Reshaping a minibinder against fungal cofilin

A methionine on a helix of fungal cofilin, an actin-binding protein, sits in the middle of this target site, among an isoleucine, serines and lysines. A 68-residue minibinder covers it with its second and third helices.

Target: MSFSGVKVAPECLEAFQELKLGKNLRYIVFKMNDAKTEIVVDKKSTEKDYDTFLGELPEQDCRYAVYDFEYNLGEGLRNKIVFISWSPDVSPIKSKMVYSSSKDTLRRAFTGITTDIQGTDFSEVSHETVLEKVTRK

Starting binder: PSEAEVRRALRITDAILSRLERSGRYTLRELIHLAYYMLDAFEGEDDNPEVDYQARRLYKLMQRVQNQ

In silico complex, binder last:
Amino acid sequence: MSFSGVKVAPECLEAFQELKLGKNLRYIVFKMNDAKTEIVVDKKSTEKDYDTFLGELPEQDCRYAVYDFEYNLGEGLRNKIVFISWSPDVSPIKSKMVYSSSKDTLRRAFTGITTDIQGTDFSEVSHETVLEKVTRK
Amino acid sequence: PSEAEVRRALRITDAILSRLERSGRYTLRELIHLAYYMLDAFEGEDDNPEVDYQARRLYKLMQRVQNQ
Repeated sequence: MSFSGVKVAPECLEAFQELKLGKNLRYIVFKMNDAKTEIVVDKKSTEKDYDTFLGELPEQDCRYAVYDFEYNLGEGLRNKIVFISWSPDVSPIKSKMVYSSSKDTLRRAFTGITTDIQGTDFSEVSHETVLEKVTRK
Repeated sequence: PSEAEVRRALRITDAILSRLERSGRYTLRELIHLAYYMLDAFEGEDDNPEVDYQARRLYKLMQRVQNQ
């Protein structure tokens, strides 16, 4: 057995814990390295504008992301950490295959996430869509 | 991988996928294991249509288990 699976770089959990413990990070984007052997941090950001976050997602390749989603239903500000698996249909099949295969490996390293979103186009990860999913519970 | 190694890996992959498709009995773990086998066996075969065909078969089965 010459390949035992995609590894998660230690920086991924470190970045997640930074976001979760309230150190101003709003979102993290993760990607595979070029060799598709390891998941690494693509970007960490304090930017609160959700559309800026959506601009980080490539139109023709896959990513994972976590977003500290802030919303107000009239009772004050609330936050929920959302895990997003981004896999546009037009992505290379090799990329879609490996991201699909490795999702649970990354996801289970992240505690405290109650909302999981699979996105193949921007409507599936829009602010409205995420708001609906986080408030459903 | 050599040309002969790629042909062997394609035969193995095809046989496994055909068996899974025919039986309808497979787990996500089995599909992930096959995905990692393919990633390793077809390193550098980015423009190989036979590899792409098998990858699409595998991805379709994975979608059925994960999202259906």

Every structure and effect on binding here is a computational judgment, not a measurement.

Binder helix 2 reaches from that methionine, Met97, to the target's N-terminal loop around Phe3, while helix 3 runs from target Ile93 to Ser101. Below, residues numbered 28 to 66 are the binder's and all others are cofilin's. Each mutant is made from, and compared with, the best design so far, called the incumbent.

Met38Ser and Met62His replace methionines lying against target Met97 and the Ser100–Ser101 pair, respectively. Together they likely make a far looser binder. No reliable binding arrangement emerges; lost nonpolar surface may be why, but either mutation could be responsible.

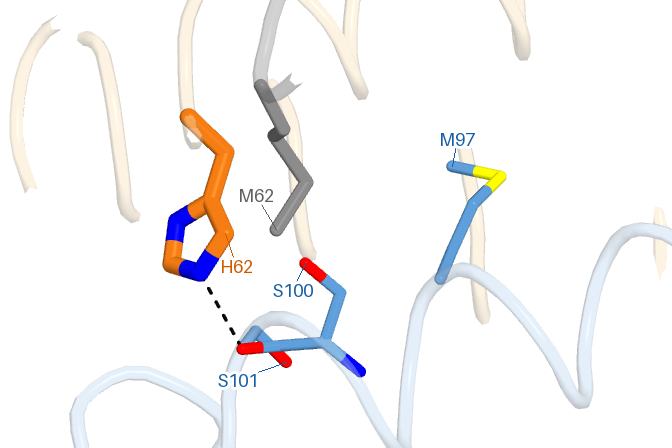
Met62His beside target Met97, Ser100 and Ser101, with the old side chain gray, the new orange and target residues blue. In every panel, a dashed line is a polar contact in that particular model; some don't hold up in repeat predictions, and the text doesn't count them.

Asp40Ser changes a helix 2 contact with target Phe3, and Tyr59Gln a helix 3 ring spanning Ile93, Lys96 and Ser100. With both installed, the binder is predicted to prove far inferior. Its placement becomes uncertain, plausibly because glutamine cannot replace the ring's broad surface.

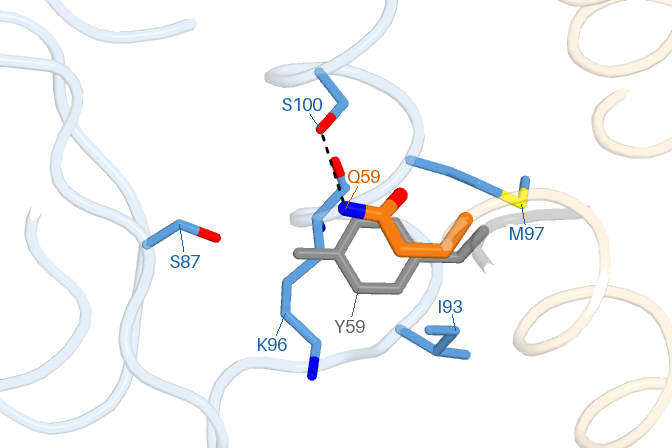
Tyr59Gln near target Ile93, Lys96 and Ser100.

Ile32Gln and Asp40Thr alter helix 2 residues touching target Ser101 and Phe3, respectively. The computed bottom line is poorer binding. Gln32 hydrogen-bonds to the Ser101 backbone, while Thr40 has no lasting partner. The new bond may not repay the cost of stripping water from an amide.

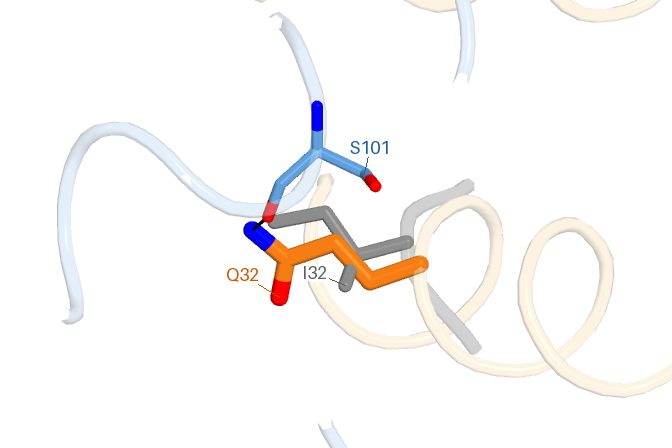
Ile32Gln beside target Ser101.

On helix 3, Ala55Leu enlarges a residue against target Ile93, and Gln66Tyr replaces one hydrogen-bonded to the side chain and backbone of Ser100. This mutant shows improved modelled binding and becomes the incumbent. Leu55 reaches Met97 as well as Ile93; Tyr66 keeps the backbone bond and lies against Ser100 and Lys103. Added packing probably helps, though the credit cannot be divided.

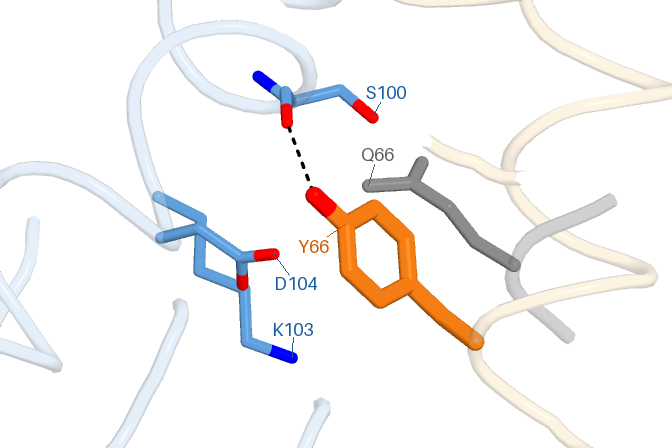
Gln66Tyr near target Ser100, Lys103 and Asp104.

Leu39Asn replaces a helix 2 leucine nestled among target Phe3, Lys94, Met97 and Val98. The expected effect on affinity is detrimental. Asn39 only grazes Lys94. Asparagine is close to leucine in size but polar, so this patch seems to need hydrocarbon.

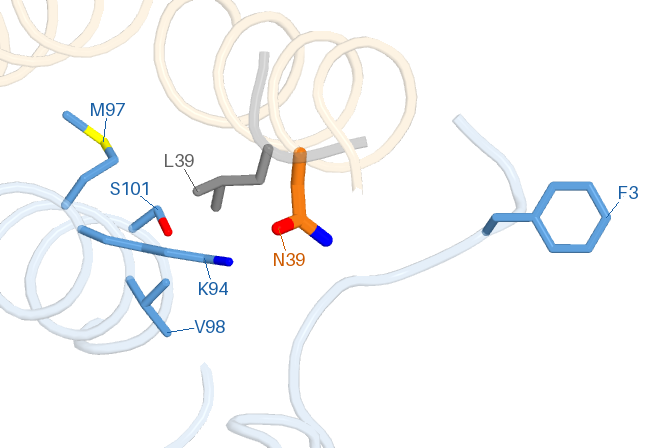
Leu39Asn among target Phe3, Lys94, Met97 and Val98.

Tyr36Phe removes a hydroxyl from the ring against target Phe3, Ser4 and Gly5; Arg56Pro replaces an arginine touching Ile93 near the like-charged Lys96. The pair likely loosens binding greatly. Both new residues still touch the target, but Ala35, Leu39 and Asp52 lose contacts. Proline, lacking a backbone NH, may distort helix 3.

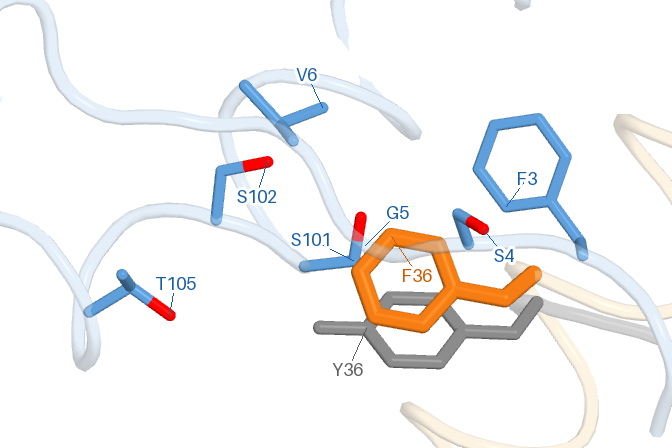
Tyr36Phe near target Phe3, Gly5, Val6 and Ser101.

Asp52Ile changes a helix 3 neighbor of target Ile93, and Met62Asn the residue covering Ser100 and Ser101. So altered, the binder is expected to prove far inferior. Ile52 keeps its contact and Asn62 hydrogen-bonds to both serines, while Tyr36 and Leu39 leave Phe3. Polar bonds may substitute poorly for nonpolar cover here.

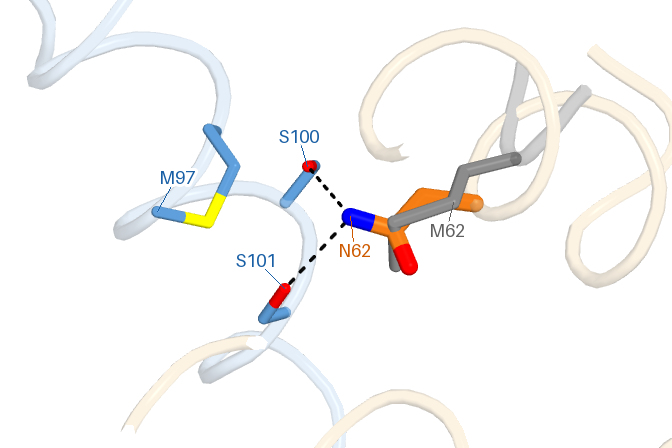
Met62Asn beside target Met97, Ser100 and Ser101.

Tyr36Trp enlarges the ring on the target's N-terminal loop, and Arg56Phe removes the charge next to Ile93. The predicted upshot is poorer binding. Phe56 still meets Ile93, but Trp36 retains only Phe3, perhaps being too bulky to settle against Ser4 and Gly5.

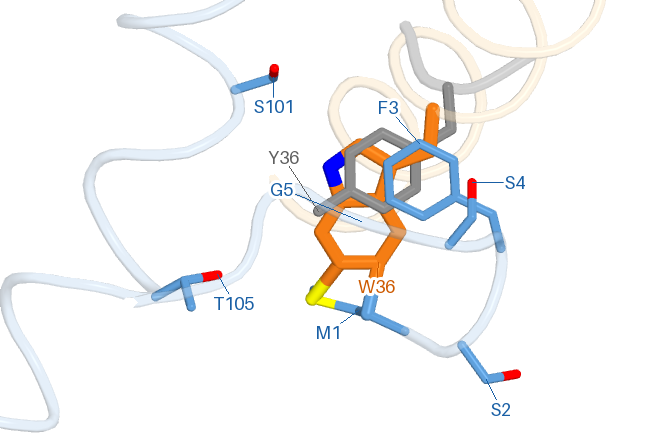
Tyr36Trp near target Phe3, Ser4 and Gly5.

Tyr36His shrinks that same ring on target Phe3, Ser4 and Gly5. The mutant shows improved computed binding and takes over as incumbent. His36 holds Phe3 and Gly5, the Phe42 backbone gains a hydrogen bond to Lys94, and Ile32 leaves Ser101. A smaller ring may let helix 2 seat more comfortably.

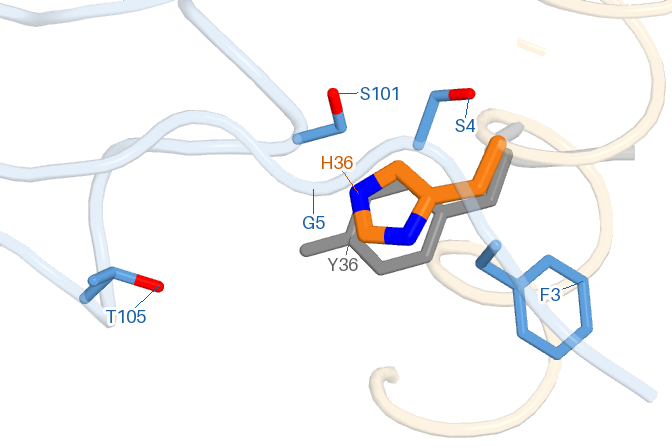
Tyr36His near target Phe3, Ser4 and Gly5.

On helix 2, His33Arg changes a residue with no stable target contact, and Ala35Ser adds a hydroxyl against Met97. The predicted effect on affinity is harmful. Arg33 stays unengaged and Ser35 still touches Met97, but the Phe42 bond to Lys94 disappears. The methionine probably prefers a nonpolar neighbor.

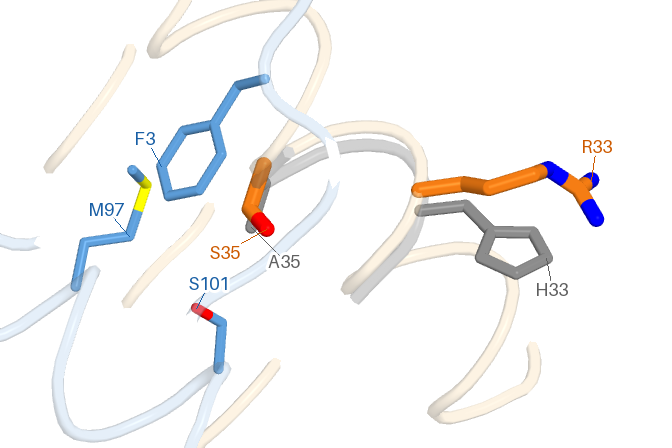
Ala35Ser and His33Arg with target Phe3, Met97 and Ser101.

His33Gln revisits the unengaged position, while Phe42Leu changes a residue that bonds to target Lys94 through its backbone. The binder is likely neither tighter nor looser, so the incumbent stays. Neither new residue holds the target, but contacts gained by Ile32 and Leu39 may offset the losses.

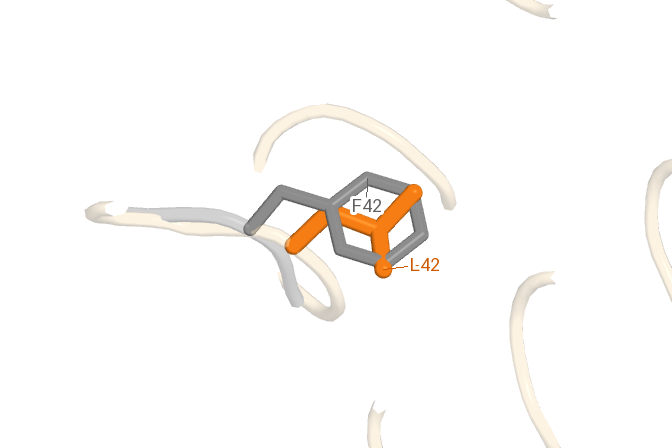
Phe42Leu, with no target residue near enough to draw.

Tyr66Phe deletes the hydroxyl from a residue that touches target Ser100 and Lys103 and bonds to the Ser100 backbone. With it installed, the binder is predicted to be inferior. The packing survives but the hydrogen bond goes, a clean suggestion that this bond matters.

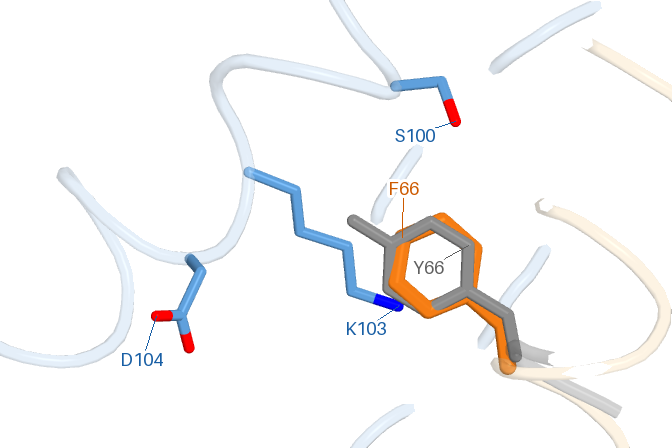
Tyr66Phe near target Ser100, Lys103 and Asp104.

Tyr59Phe trims the ring over target Ile93, Lys96 and Ser100, and Met62Phe replaces the chain over Met97, Ser100 and Ser101. The modelled bottom line is improved binding, and both mutations join the incumbent. Phe59 gives up Ser100, Phe62 keeps the methionine's partners, and Tyr66 now reaches Gln118. A rigid, flat ring may cover the serines better, although neither mutation is tested alone.

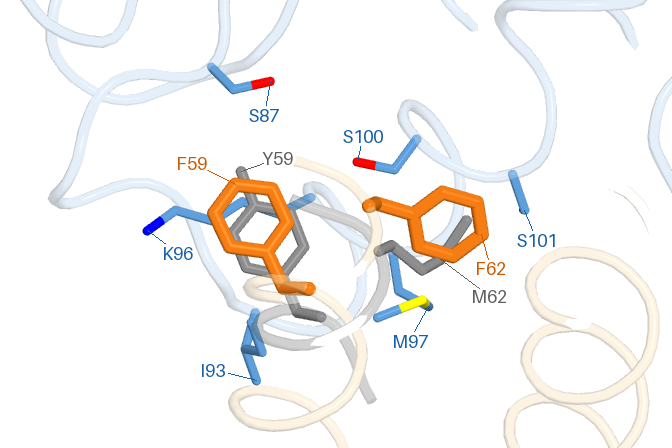
Tyr59Phe and Met62Phe along target Ile93, Lys96, Met97, Ser100 and Ser101.

Glu43Arg reverses a loop charge that brushes target Lys94, and Phe62Gln replaces the ring over Met97 and the serines. This mutant shows reduced predicted binding. Arg43 remains peripheral; Gln62 bonds to both serines but loses the ring's packing. As with asparagine, hydrogen bonds seem inadequate compensation.

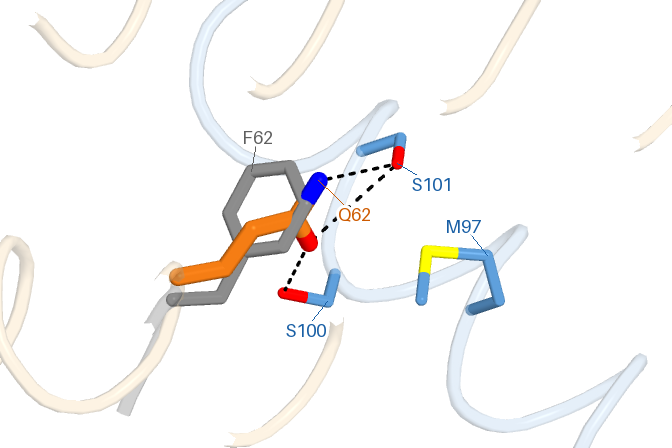
Phe62Gln beside target Met97, Ser100 and Ser101.

Ala35Ile adds bulk against target Met97, and Tyr66Gln removes the ring touching Ser100, Lys103 and Gln118. The expected effect on affinity is severely detrimental. With no dependable complex to inspect, crowding at Met97 and lost ring packing are only guesses.

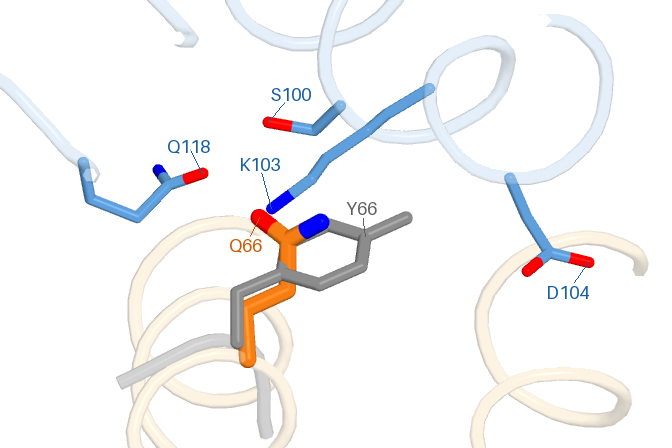
Tyr66Gln, overlaid on the earlier design's pose, near target Ser100, Lys103 and Gln118.

Tyr66Arg swaps that ring on target Ser100, Lys103 and Gln118 for a flexible cation. It likely makes a much looser binder. Arg66 keeps the backbone bond and forms a salt bridge with Asp104, but loses the packing and sits near positive Lys103. Backbone bonds from Phe42 and Glu45 to Lys94 also vanish. The salt bridge apparently cannot cover these costs.

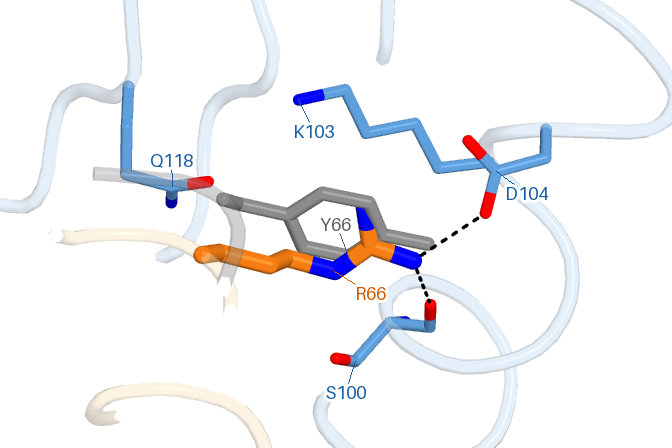
Tyr66Arg near target Ser100, Lys103, Asp104 and Gln118.

Gly44Ser changes a loop residue skimming target Lys94, and Leu55Arg replaces the leucine against Ile93, Lys94 and Met97. With both in place, the binder is computed to be far inferior. Arg55 keeps those neighbors but brings positive charge to Lys94, Ser44 disengages, and the backbone bonds to that lysine break. Repulsion is a plausible cause, as is lost glycine flexibility.

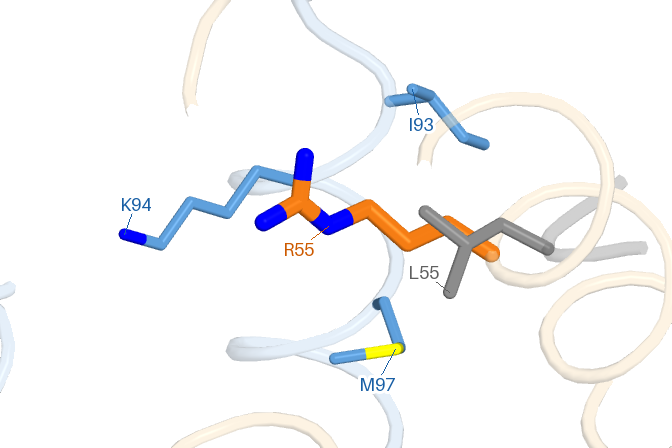
Leu55Arg beside target Ile93, Lys94 and Met97.

Leu39Lys puts a charge where leucine meets target Phe3, Met97 and Val98, and Phe62Tyr adds a hydroxyl to the ring over Met97 and the serines. The predicted result is much poorer binding. The binder shifts, with Lys39 on Val98 and Ser101, and Tyr62 bonding to the Ser100 backbone and touching Lys103 and Gln118. Both leave Met97, perhaps because their polar tips resist burial.

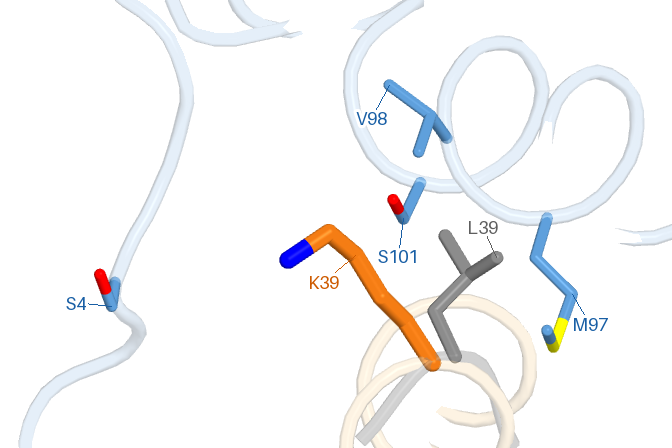
Leu39Lys, with the old binder overlaid on the new pose, near target Met97, Val98 and Ser101.

The best design carries Tyr36His, Ala55Leu, Tyr59Phe, Met62Phe and Gln66Tyr. It is predicted to bind far better than the start, with a confidently modelled interface.

Final binder: PSEAEVRRALRITDAILSRLERSGRYTLRELIHLAHYMLDAFEGEDDNPEVDYQLRRLFKLFQRVYNQ

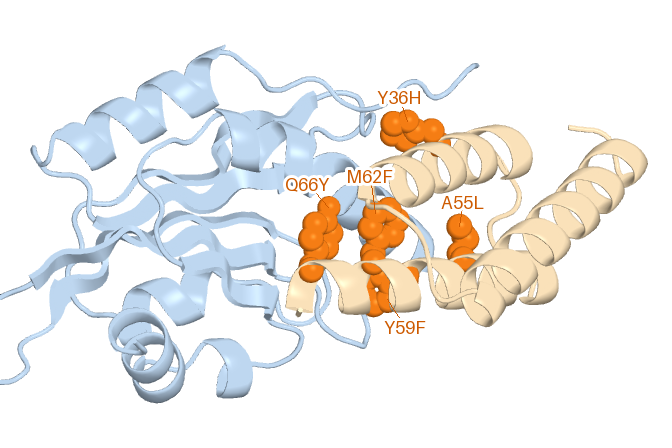
The final complex, with cofilin pale blue, the binder pale orange and side chains that differ from the start as orange spheres.

The predictions favor a nonpolar collar around target Met97 and Ile93: alanine at binder position 35, leucines at 39, 55 and 58, and phenylalanines at 59 and 62. At 66 they favor tyrosine, which supplies both ring packing and a bond to the Ser100 backbone, and at 36 a compact histidine against Phe3 and Gly5. Target Lys94 is met by binder backbone and a salt bridge from Asp46. The evidence is cleanest at 36, 39 and 66, where mutations stand alone.

They disfavor polar or charged residues in the collar, positive charge beside target Lys94 or Lys103, and proline within helix 3. Here, trading packing for a new hydrogen bond or salt bridge repeatedly accompanies weaker predicted binding.